# Fitting an antibody to a VPA1267 family protein

The target, a VPA1267 family protein from Pseudomonadota: MANGRQLSRENFETFLVWMASKSDQDFQSLESRGVLSRTKVSRECGFSKSSLDQNPHIKKALRTLESELRDRGVLPSLVKRS

The starting binder, an antibody Fv: VH: EVQLVESGGGLVQPGKSLKLSCEASGFPLGNHDMHWVRQAPGRGLESVAYIDEETGETKYADAVKGRFTVSRDNAKNLLFLQMNILKSEDTAMYYCARGESHFSYWGQGTMVTVSS VL: DIQMTQSPSSLPASLGDRVTINCQASQDIFQNLNWYQQKPGKAPKLLIYYANRLADGVPSRFSGSGSGRDSSFTISSLESEDIGSYYCQQSDEEPFTFGPGTKLEIK

A model of the two together, with the target as the first chain:
């Protein structure tokens, strides 16, 4: 029976496998308002949006991924309003 | 192109202070977690200091707590390491690095020598 | 701070050999484990992150595995340009601590 730490590990591992399966074109299709859609990401990973948002390992990995995608031009830069 | 360039190293006597700088280009420094990593001659890598991009929270290796302070000037795209009360064991090449989970970008390093 | 160990500390090997370096953490770090290569006089270069993912531009002869406390790094067929030092690094808790390093030498 998995405990909270074991579930957190399993969800993080699932997210990492999911991320590795995606092309830059796939990530572009997940874009919404300059970020990857958390709703689409959680659905594709097969766990709740709450599980995605509350997992500190996934949050860090997703921040890192978005940063790298912006460096490559896959996600748009955030444009400030004047 | 992402680049990091350290400066401010040199020869300094024990007990003195030195301030290192890291200039970032190709990205806004304030949007990324930043780190200082050092390497004593002939030795391994040692994480020294960390600053969180969102909160500005800092964390330090035990060996430097209370003596070193990391800070940044996001408007100038600069990261700093203020090193006080320097000891001979602080002698090392000092690198700045960018990354929330792994360091894809490193500077070339700046050498700090603490000797009488 | 999470303490990291590495074995072996020095590894003489012949060209074409399969080389394995082991890394252990003092606590469960999940898959938050990176591997770096360092050539003399150069900054470290990221090879592997999240235990088993190759960084961009890294040859497929490099691989990694592990979860929990134990991780390993493998070069499937050693080439002359692989000479250098190799470091594991945990990325679970800041500061992200490094292993003591493995010096890989061609004998």
């Amino acid at each position: 029976m998995a405990n909270g730490r074991q579930l957190s590990r399993e969800n993080f591992e699932t997210f990492l496998v999911w991320m590795a399966s995606k092309s830059d074109q796939d990530f572009q299709s997940l874009e919404s308002r300059g970020v990857l859609s958390r709703t689409k990401v959680s659905r594709e990973c097969g766990f709740s949006k709450s599980s995605l948002d509350q997992n500190p390992h996934i949050k860090k990995a997703l921040r890192t991924l978005e940063s790298e995608l912006r460096d490559r031009g896959v996600l748009p830069s955030l444009v400030k309003r004047s | 192109e992402v680049q990091l360039v350290e400066s401010g190293g040199g020869l300094v006597q024990p007990g003195k202070s030195l301030k290192l700088s890291c200039e970032a280009s190709g990205f806004p420094l304030g949007n990324h977690d930043m780190h200082w990593v050092r390497q004593a001659p002939g030795r391994g890598l040692e994480s020294v200091a960390y600053i969180d991009e969102e909160t500005g929270e800092t964390k330090y290796a035990d060996a430097v707590k209370g003596r070193f302070t990391v800070s940044r000037d996001n408007a100038k795209n600069l990261l700093f390491l203020q090193m006080n009360i320097l000891k001979s064991e602080d002698t090392a090449m000092y690198y700045c690095a960018r990354g929330e989970s792994h360091f894809s970008y490193w500077g070339q390093g700046t050498m700090v020598t603490v000797s009488s | 701070d999470i303490q990291m160990t590495q074995s072996p500390s020095s590894l003489p090997a012949s060209l074409g050999d399969r080389v394995t370096i082991n890394c252990q953490a003092s606590q469960d770090i999940f898959q938050n484990l990176n591997w770096y290569q360092q050539k003399p006089g150069k900054a470290p270069k990221l090879l592997i992150y999240y235990a088993n993912r190759l960084a961009d531009g890294v040859p497929s002869r490099f691989s990694g595995s592990g979860s929990g406390r134990d991780s390993s790094f493998t070069i499937s067929s050693l080439e002359s340009e692989d000479i250098g030092s190799y470091y594991c690094q945990q990325s679970d808790e800041e500061p992200f601590t490094f292993g003591p390093g493995t010096k890989l030498e061609i004998k």

The site is mostly helical. The heavy chain meets a polar stretch that includes R63, T64, E68 and D71, while the light chain covers a hydrophobic patch of F12, L16 and M19, along with nearby R5, R9 and H57.

Binder residues carry the prefix H: (heavy) or L: (light) and are numbered sequentially along each chain; target residues have no prefix. Each mutant is compared with the baseline, the best design so far. All structures and binding effects here are computed, and none has been tested experimentally.

## 1. H:98, L:30 and L:50

What is the expected effect of R to F at position H:98, F to W at L:30 and Y to A at L:50? Binding is expected to fall sharply.

The mutant cannot be placed reliably, leaving only the old contacts as clues. H:R98 forms a salt bridge with D71, L:F30 lies against R9, F12 and H57, and L:Y50 covers the hydrophobic patch. Lost charge, added bulk or lost packing could each contribute.

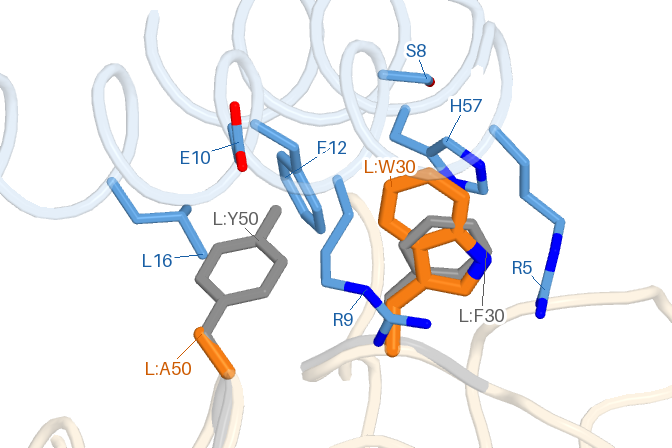
L:F30W and L:Y50A overlaid on the earlier pose near R9, F12 and L16, with old side chains gray, new ones orange and target residues blue. Only one of the repeated predictions is pictured each time, with dashes for its possible hydrogen bonds; the description keeps to bonds found in a majority of the models.

## 2. H:33, H:98 and L:96

Would D to Y at position H:33, R to I at H:98 and F to Y at L:96 compromise the binder's hold? Yes, severely, according to the prediction.

Again, no trustworthy complex emerges. L:F96 only grazes K60, whereas H:D33 pairs with R63 and H:R98 with D71, so removing those charges is a plausible but unproven cause.

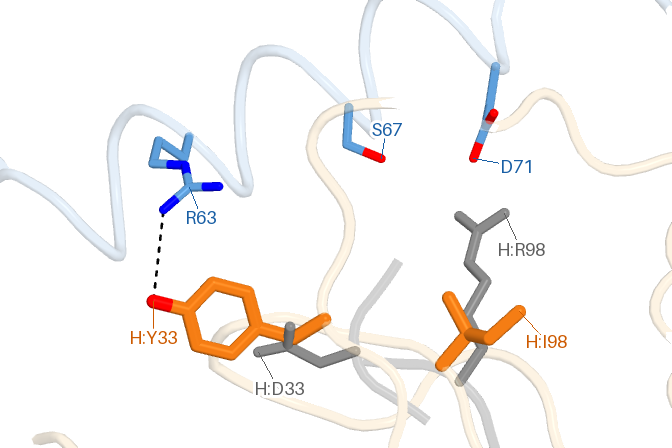
H:D33Y and H:R98I with target R63, S67 and D71.

## 3. H:102

Suppose we change H to Y at position H:102. Is that an upgrade? Yes, a predicted upgrade, and it becomes the baseline.

Histidine hydrogen-bonds to E68. Tyrosine keeps that bond and also rests against T64 and E68, suggesting that the larger ring fills this spot better. Elsewhere, L:D92 gains a hydrogen bond to H57 and L:R53 leaves M19.

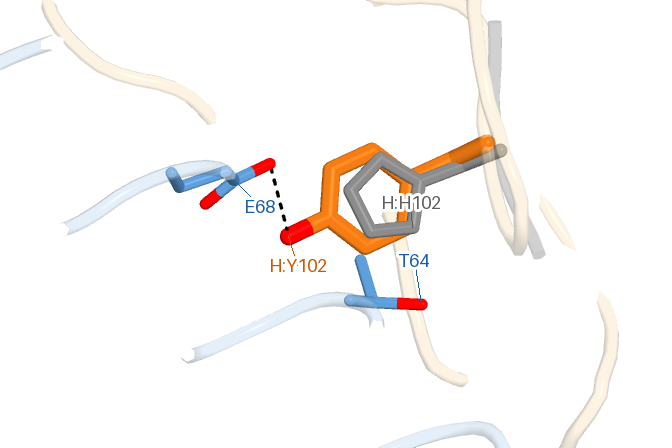
H:H102Y beside target T64 and E68.

## 4. H:54

If E to Y at position H:54 is the only difference, does binding stay the same? Yes, roughly, in the model, so the baseline stands.

Glutamate brushes R63 and tyrosine brushes K80. Neither engages enough, it seems, to matter.

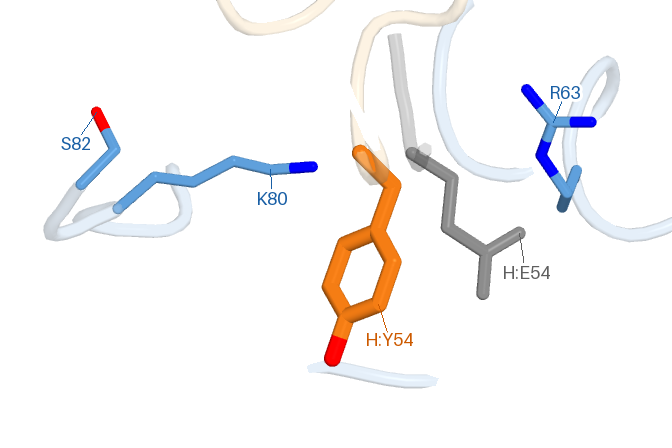
H:E54Y with target R63, K80 and S82.

## 5. L:50

What does Y to L at position L:50 do to affinity? It reduces predicted affinity, so tyrosine stays.

The ring spans F12, L16 and M19, while leucine reaches only L16. Meanwhile, L:R53 shifts from A20 to M19, and L:D92 gains a backbone hydrogen bond to K60. Being hydrophobic is apparently not enough: this patch seems to need a broad side chain.

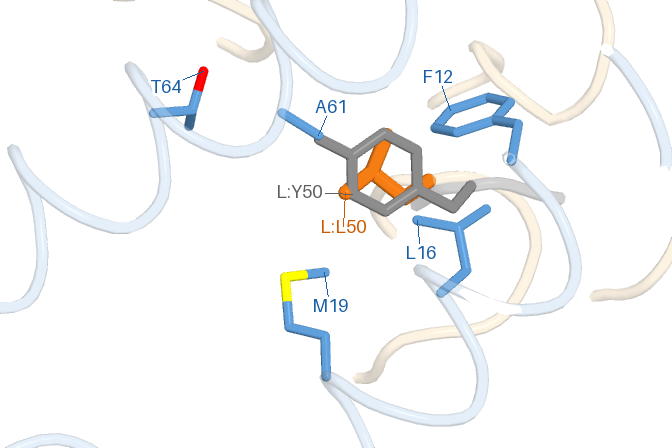
L:Y50L beside target F12, L16 and M19.

## 6. H:53 and L:49

What should we expect from E to D at position H:53 and Y to K at L:49? Binding is expected to improve greatly, and both substitutions join the baseline.

The shorter acid keeps its salt bridge to R63 and adds R81. At framework position L:49, lysine pairs with E68 where tyrosine has no lasting contact. H:E100 also gains a bridge to R63. Better charge matching probably explains the gain, though neither substitution is tested alone.

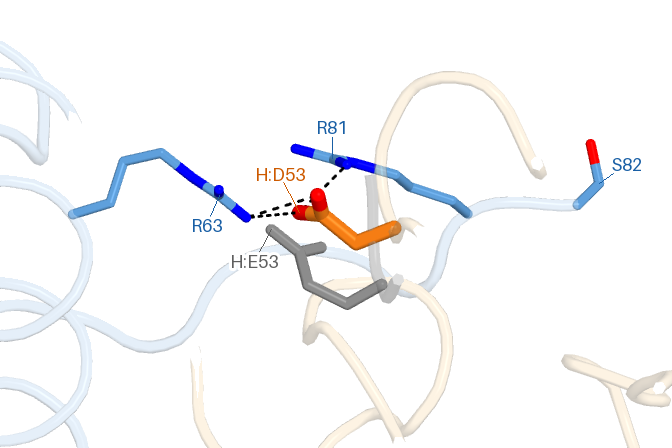
H:E53D with target R63, R81 and S82.

## 7. H:54, H:102 and L:53

Would E to M at position H:54, Y to F at H:102 and R to K at L:53 loosen the hold? Probably not: the modeled hold is similar, and the baseline remains.

H:F102 loses the hydrogen bond to E68 but still lies against T64 and E68, hinting that the ring matters more than its hydroxyl. H:54 gives up a faint contact with R81, L:53 moves from A20 to L16, and H:H32 gains a possibly compensating hydrogen bond to S67.

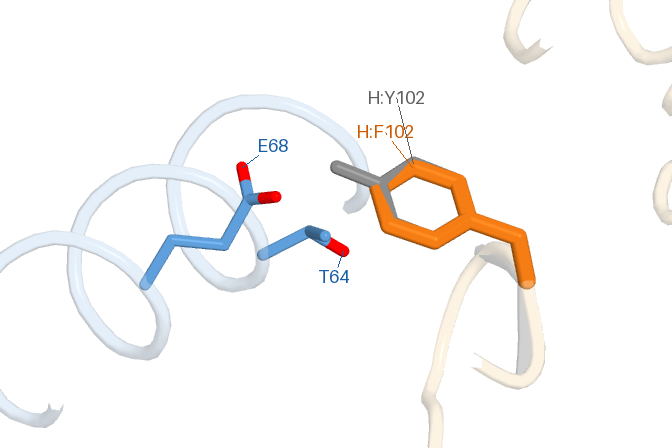
H:Y102F beside target T64 and E68.

## 8. H:100 and L:91

Suppose we change E to D at position H:100 and S to A at L:91. Is that an upgrade? No, it is predicted to be a wash, and neither is kept.

Aspartate gives up glutamate's packing and salt bridge with R63, and H:Y105 loses its hydrogen bond to D71. The contacts do not explain why this costs so little. L:91 bonds to K60 through its backbone, which alanine preserves.

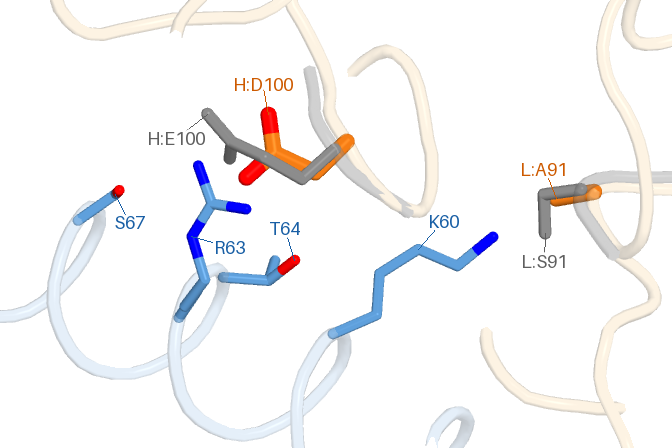
H:E100D and L:S91A with target K60, R63 and T64.

## 9. H:100 and L:94

With E to Q at position H:100 and E to L at L:94 as the only differences, does binding hold steady? Yes, computed binding is about the same, so the baseline stays.

Glutamine trades the R63 salt bridge for a hydrogen bond and also leans on K60. Leucine loses only a glancing contact with K60. H:D33 loses its R63 bridge while H:R98 gains a hydrogen bond to S67, so the changes may balance.

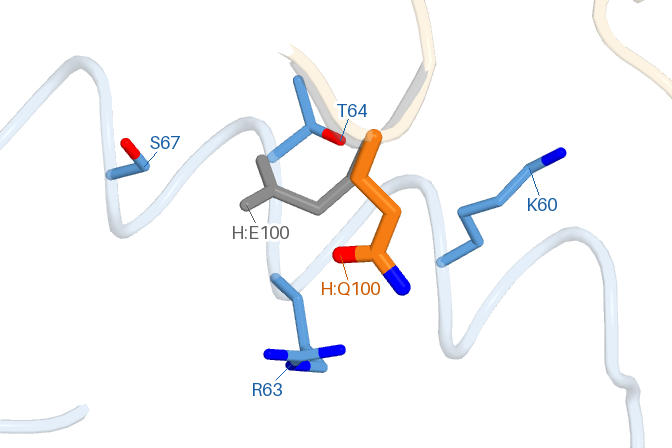
H:E100Q with target K60, R63 and S67.

## 10. H:104, L:30 and L:50

What do S to W at position H:104, F to L at L:30 and Y to P at L:50 do to affinity? Predicted affinity drops steeply, and all are discarded.

The new contacts cannot be modeled with confidence. Both rings that meet F12 are gone, proline may distort its loop, and tryptophan may crowd a spot where serine just reaches E68. Their effects cannot be separated.

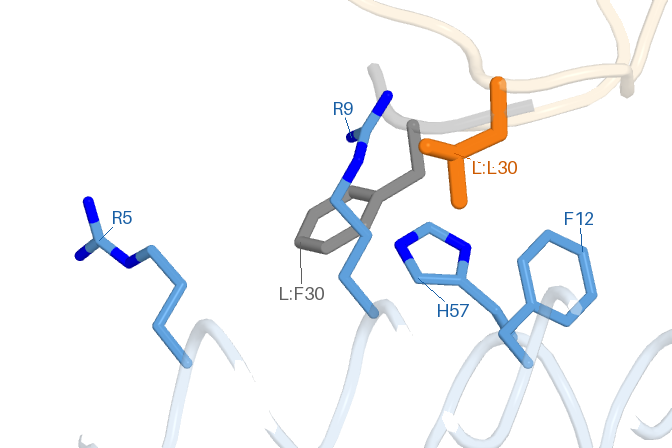
L:F30L with target R5, R9, F12 and H57.

## 11. H:31

What is the expected effect of N to Q at position H:31? Essentially none is predicted, and the baseline is unchanged.

Asparagine skims L78 through R81, while the longer glutamine settles against L78. That loop contact appears to add little by itself.

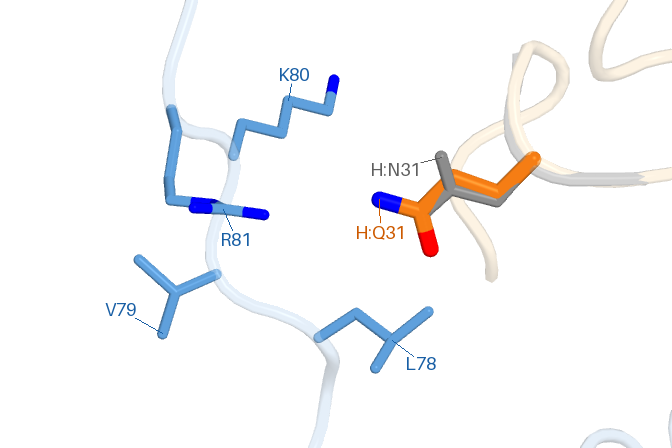
H:N31Q beside target L78, V79, K80 and R81.

## 12. H:102 and H:104

Would Y to W at position H:102 and S to R at H:104 compromise the hold? Unlikely: it is predicted to stay about level, and neither carries forward.

Tryptophan reproduces tyrosine's packing and hydrogen bond. Arginine turns a faint E68 contact into a salt bridge, perhaps a redundant one, since E68 already pairs with L:K49. Added contacts from H:R98 to S67 and H:E100 to T64 bring no net gain either.

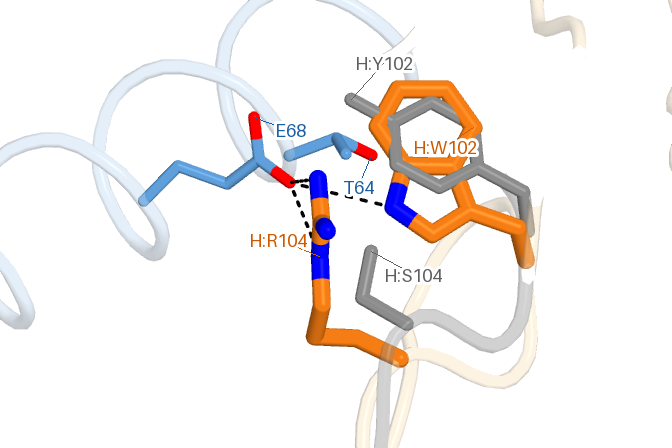
H:Y102W and H:S104R beside target T64 and E68.

## 13. H:101

Suppose we change S to K at position H:101. Is that an upgrade? No, a predicted downgrade, so serine stays.

Serine nestles against T64 and hydrogen-bonds to it. Lysine instead lies along K60 and A61. Although K60 finds new partners in H:D33, H:Y50 and H:D52, it loses its bond to L:S91, and the H:E100 bridge to R63 breaks. A long, positive side chain seems to disturb this snug polar site.

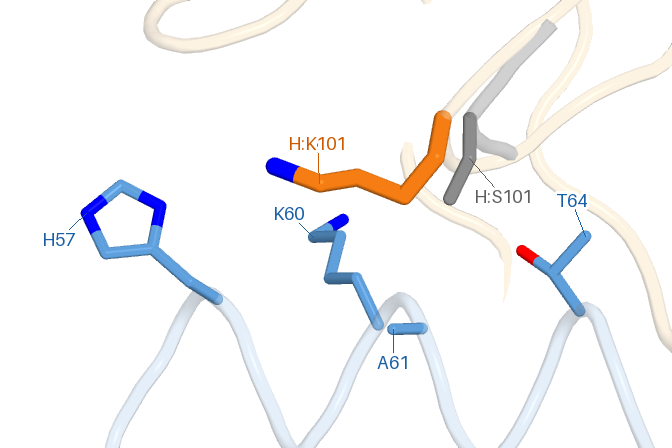
H:S101K with target K60, A61 and T64.

## 14. H:33

If D to E at position H:33 is the only difference, does binding remain the same? Yes, approximately, by prediction, and aspartate is retained.

The longer acid loses the salt bridge and only grazes R63. Possibly H:D53 and H:E100 satisfy that arginine well enough.

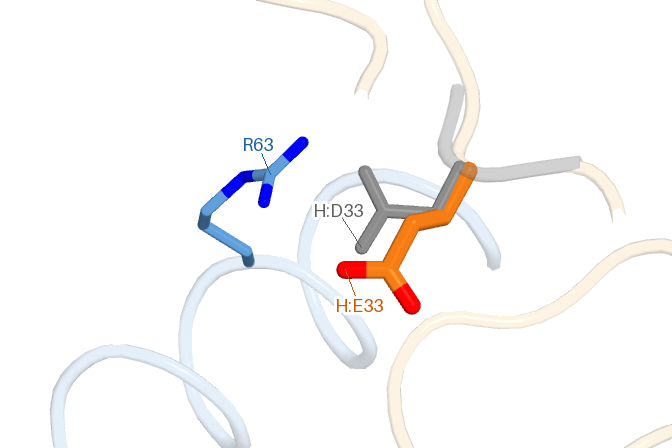
H:D33E beside target R63.

## 15. H:31, H:53 and L:32

What do N to Y at position H:31, D to W at H:53 and N to V at L:32 do to affinity? They leave predicted affinity about where it is, and none is adopted.

Tyrosine firms up contact with L78 and makes a backbone hydrogen bond to R63. Tryptophan replaces the R63 and R81 bridges with packing against R63. Valine keeps F12 and trades its H57 hydrogen bond for packing.

Elsewhere, H:S101 gains a bond to the K60 backbone, while H:D33 loses R63, L:F30 loses F12 and L:S91 loses K60. The new packing may offset these losses.

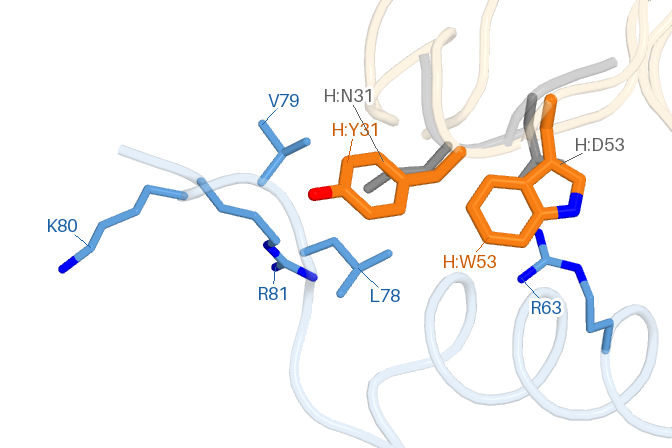
H:N31Y and H:D53W with target R63, L78 and R81.

## 16. L:30

What should we expect from F to W at position L:30? Binding is expected to weaken, so phenylalanine stays.

Both rings contact R9, F12 and H57, but tryptophan meets S8 in place of R5. The larger ring may fit less well, though such similar contacts leave the cause uncertain.

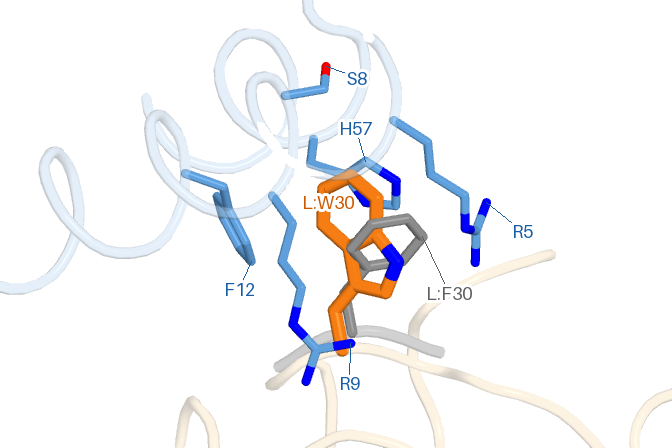
L:F30W with target R5, S8, R9, F12 and H57.

## 17. H:31, H:103 and L:53

Would N to Q at position H:31, F to Y at H:103 and R to F at L:53 compromise the hold? Unlikely: the hold is predicted to tighten, and all three enter the baseline.

L:R53 rests on A20 alone, whereas phenylalanine covers L16, V17 and A20. H:Q31 again meets L78, which makes little difference alone, and neither ring at H:103 keeps contact with the target. Wider hydrophobic coverage is a plausible explanation, but L:F53 is not tested separately.

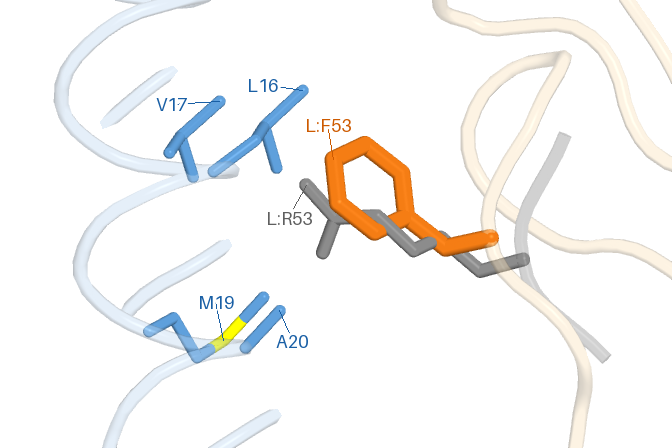
L:R53F beside target L16, V17, M19 and A20.

## The resulting design

Mutant 17 is the best overall, predicted to bind far better than the start, with a confidently modeled interface. It carries H:Q31, H:D53, H:Y102, H:Y103, L:K49 and L:F53.

Its sequence: VH: EVQLVESGGGLVQPGKSLKLSCEASGFPLGQHDMHWVRQAPGRGLESVAYIDDETGETKYADAVKGRFTVSRDNAKNLLFLQMNILKSEDTAMYYCARGESYYSYWGQGTMVTVSS VL: DIQMTQSPSSLPASLGDRVTINCQASQDIFQNLNWYQQKPGKAPKLLIKYANFLADGVPSRFSGSGSGRDSSFTISSLESEDIGSYYCQQSDEEPFTFGPGTKLEIK

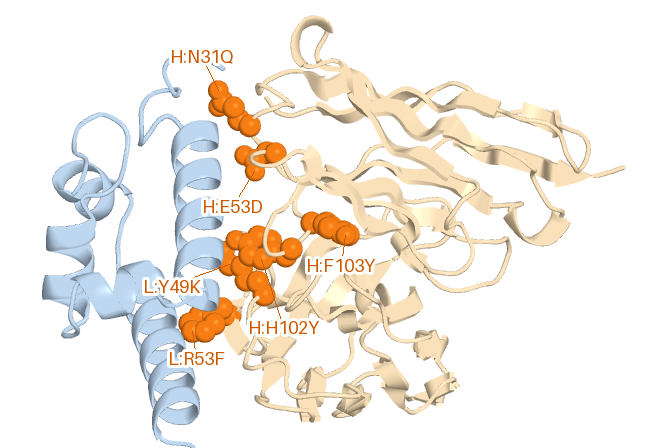
The final complex, with the target pale blue, the binder pale orange and side chains that differ from the start as orange spheres.

## What this target wants

On the light chain, the predictions favor aromatic rings: phenylalanine at L:30 against R5, R9, F12 and H57, tyrosine at L:50 across F12, L16 and M19, and probably phenylalanine at L:53 over L16, V17 and A20. On the heavy chain, they favor a small polar residue at H:101 for T64 and a ring larger than histidine's at H:102 for T64 and E68.

Around these, the favored design matches charges: L:D28 with R5 and R9, L:K49 with E68, H:R98 with D71, and acids at H:33, H:53 and H:100 with R63. Each of those three acids can lose its bridge in some mutant at little predicted cost, and H:31 and H:54 are tolerant too.

The predictions argue against leucine at L:50, tryptophan at L:30 and lysine at H:101. Replacing H:R98 with a hydrophobic residue, or changing L:F30 and L:Y50 together, also looks risky, although that evidence comes only from combined substitutions.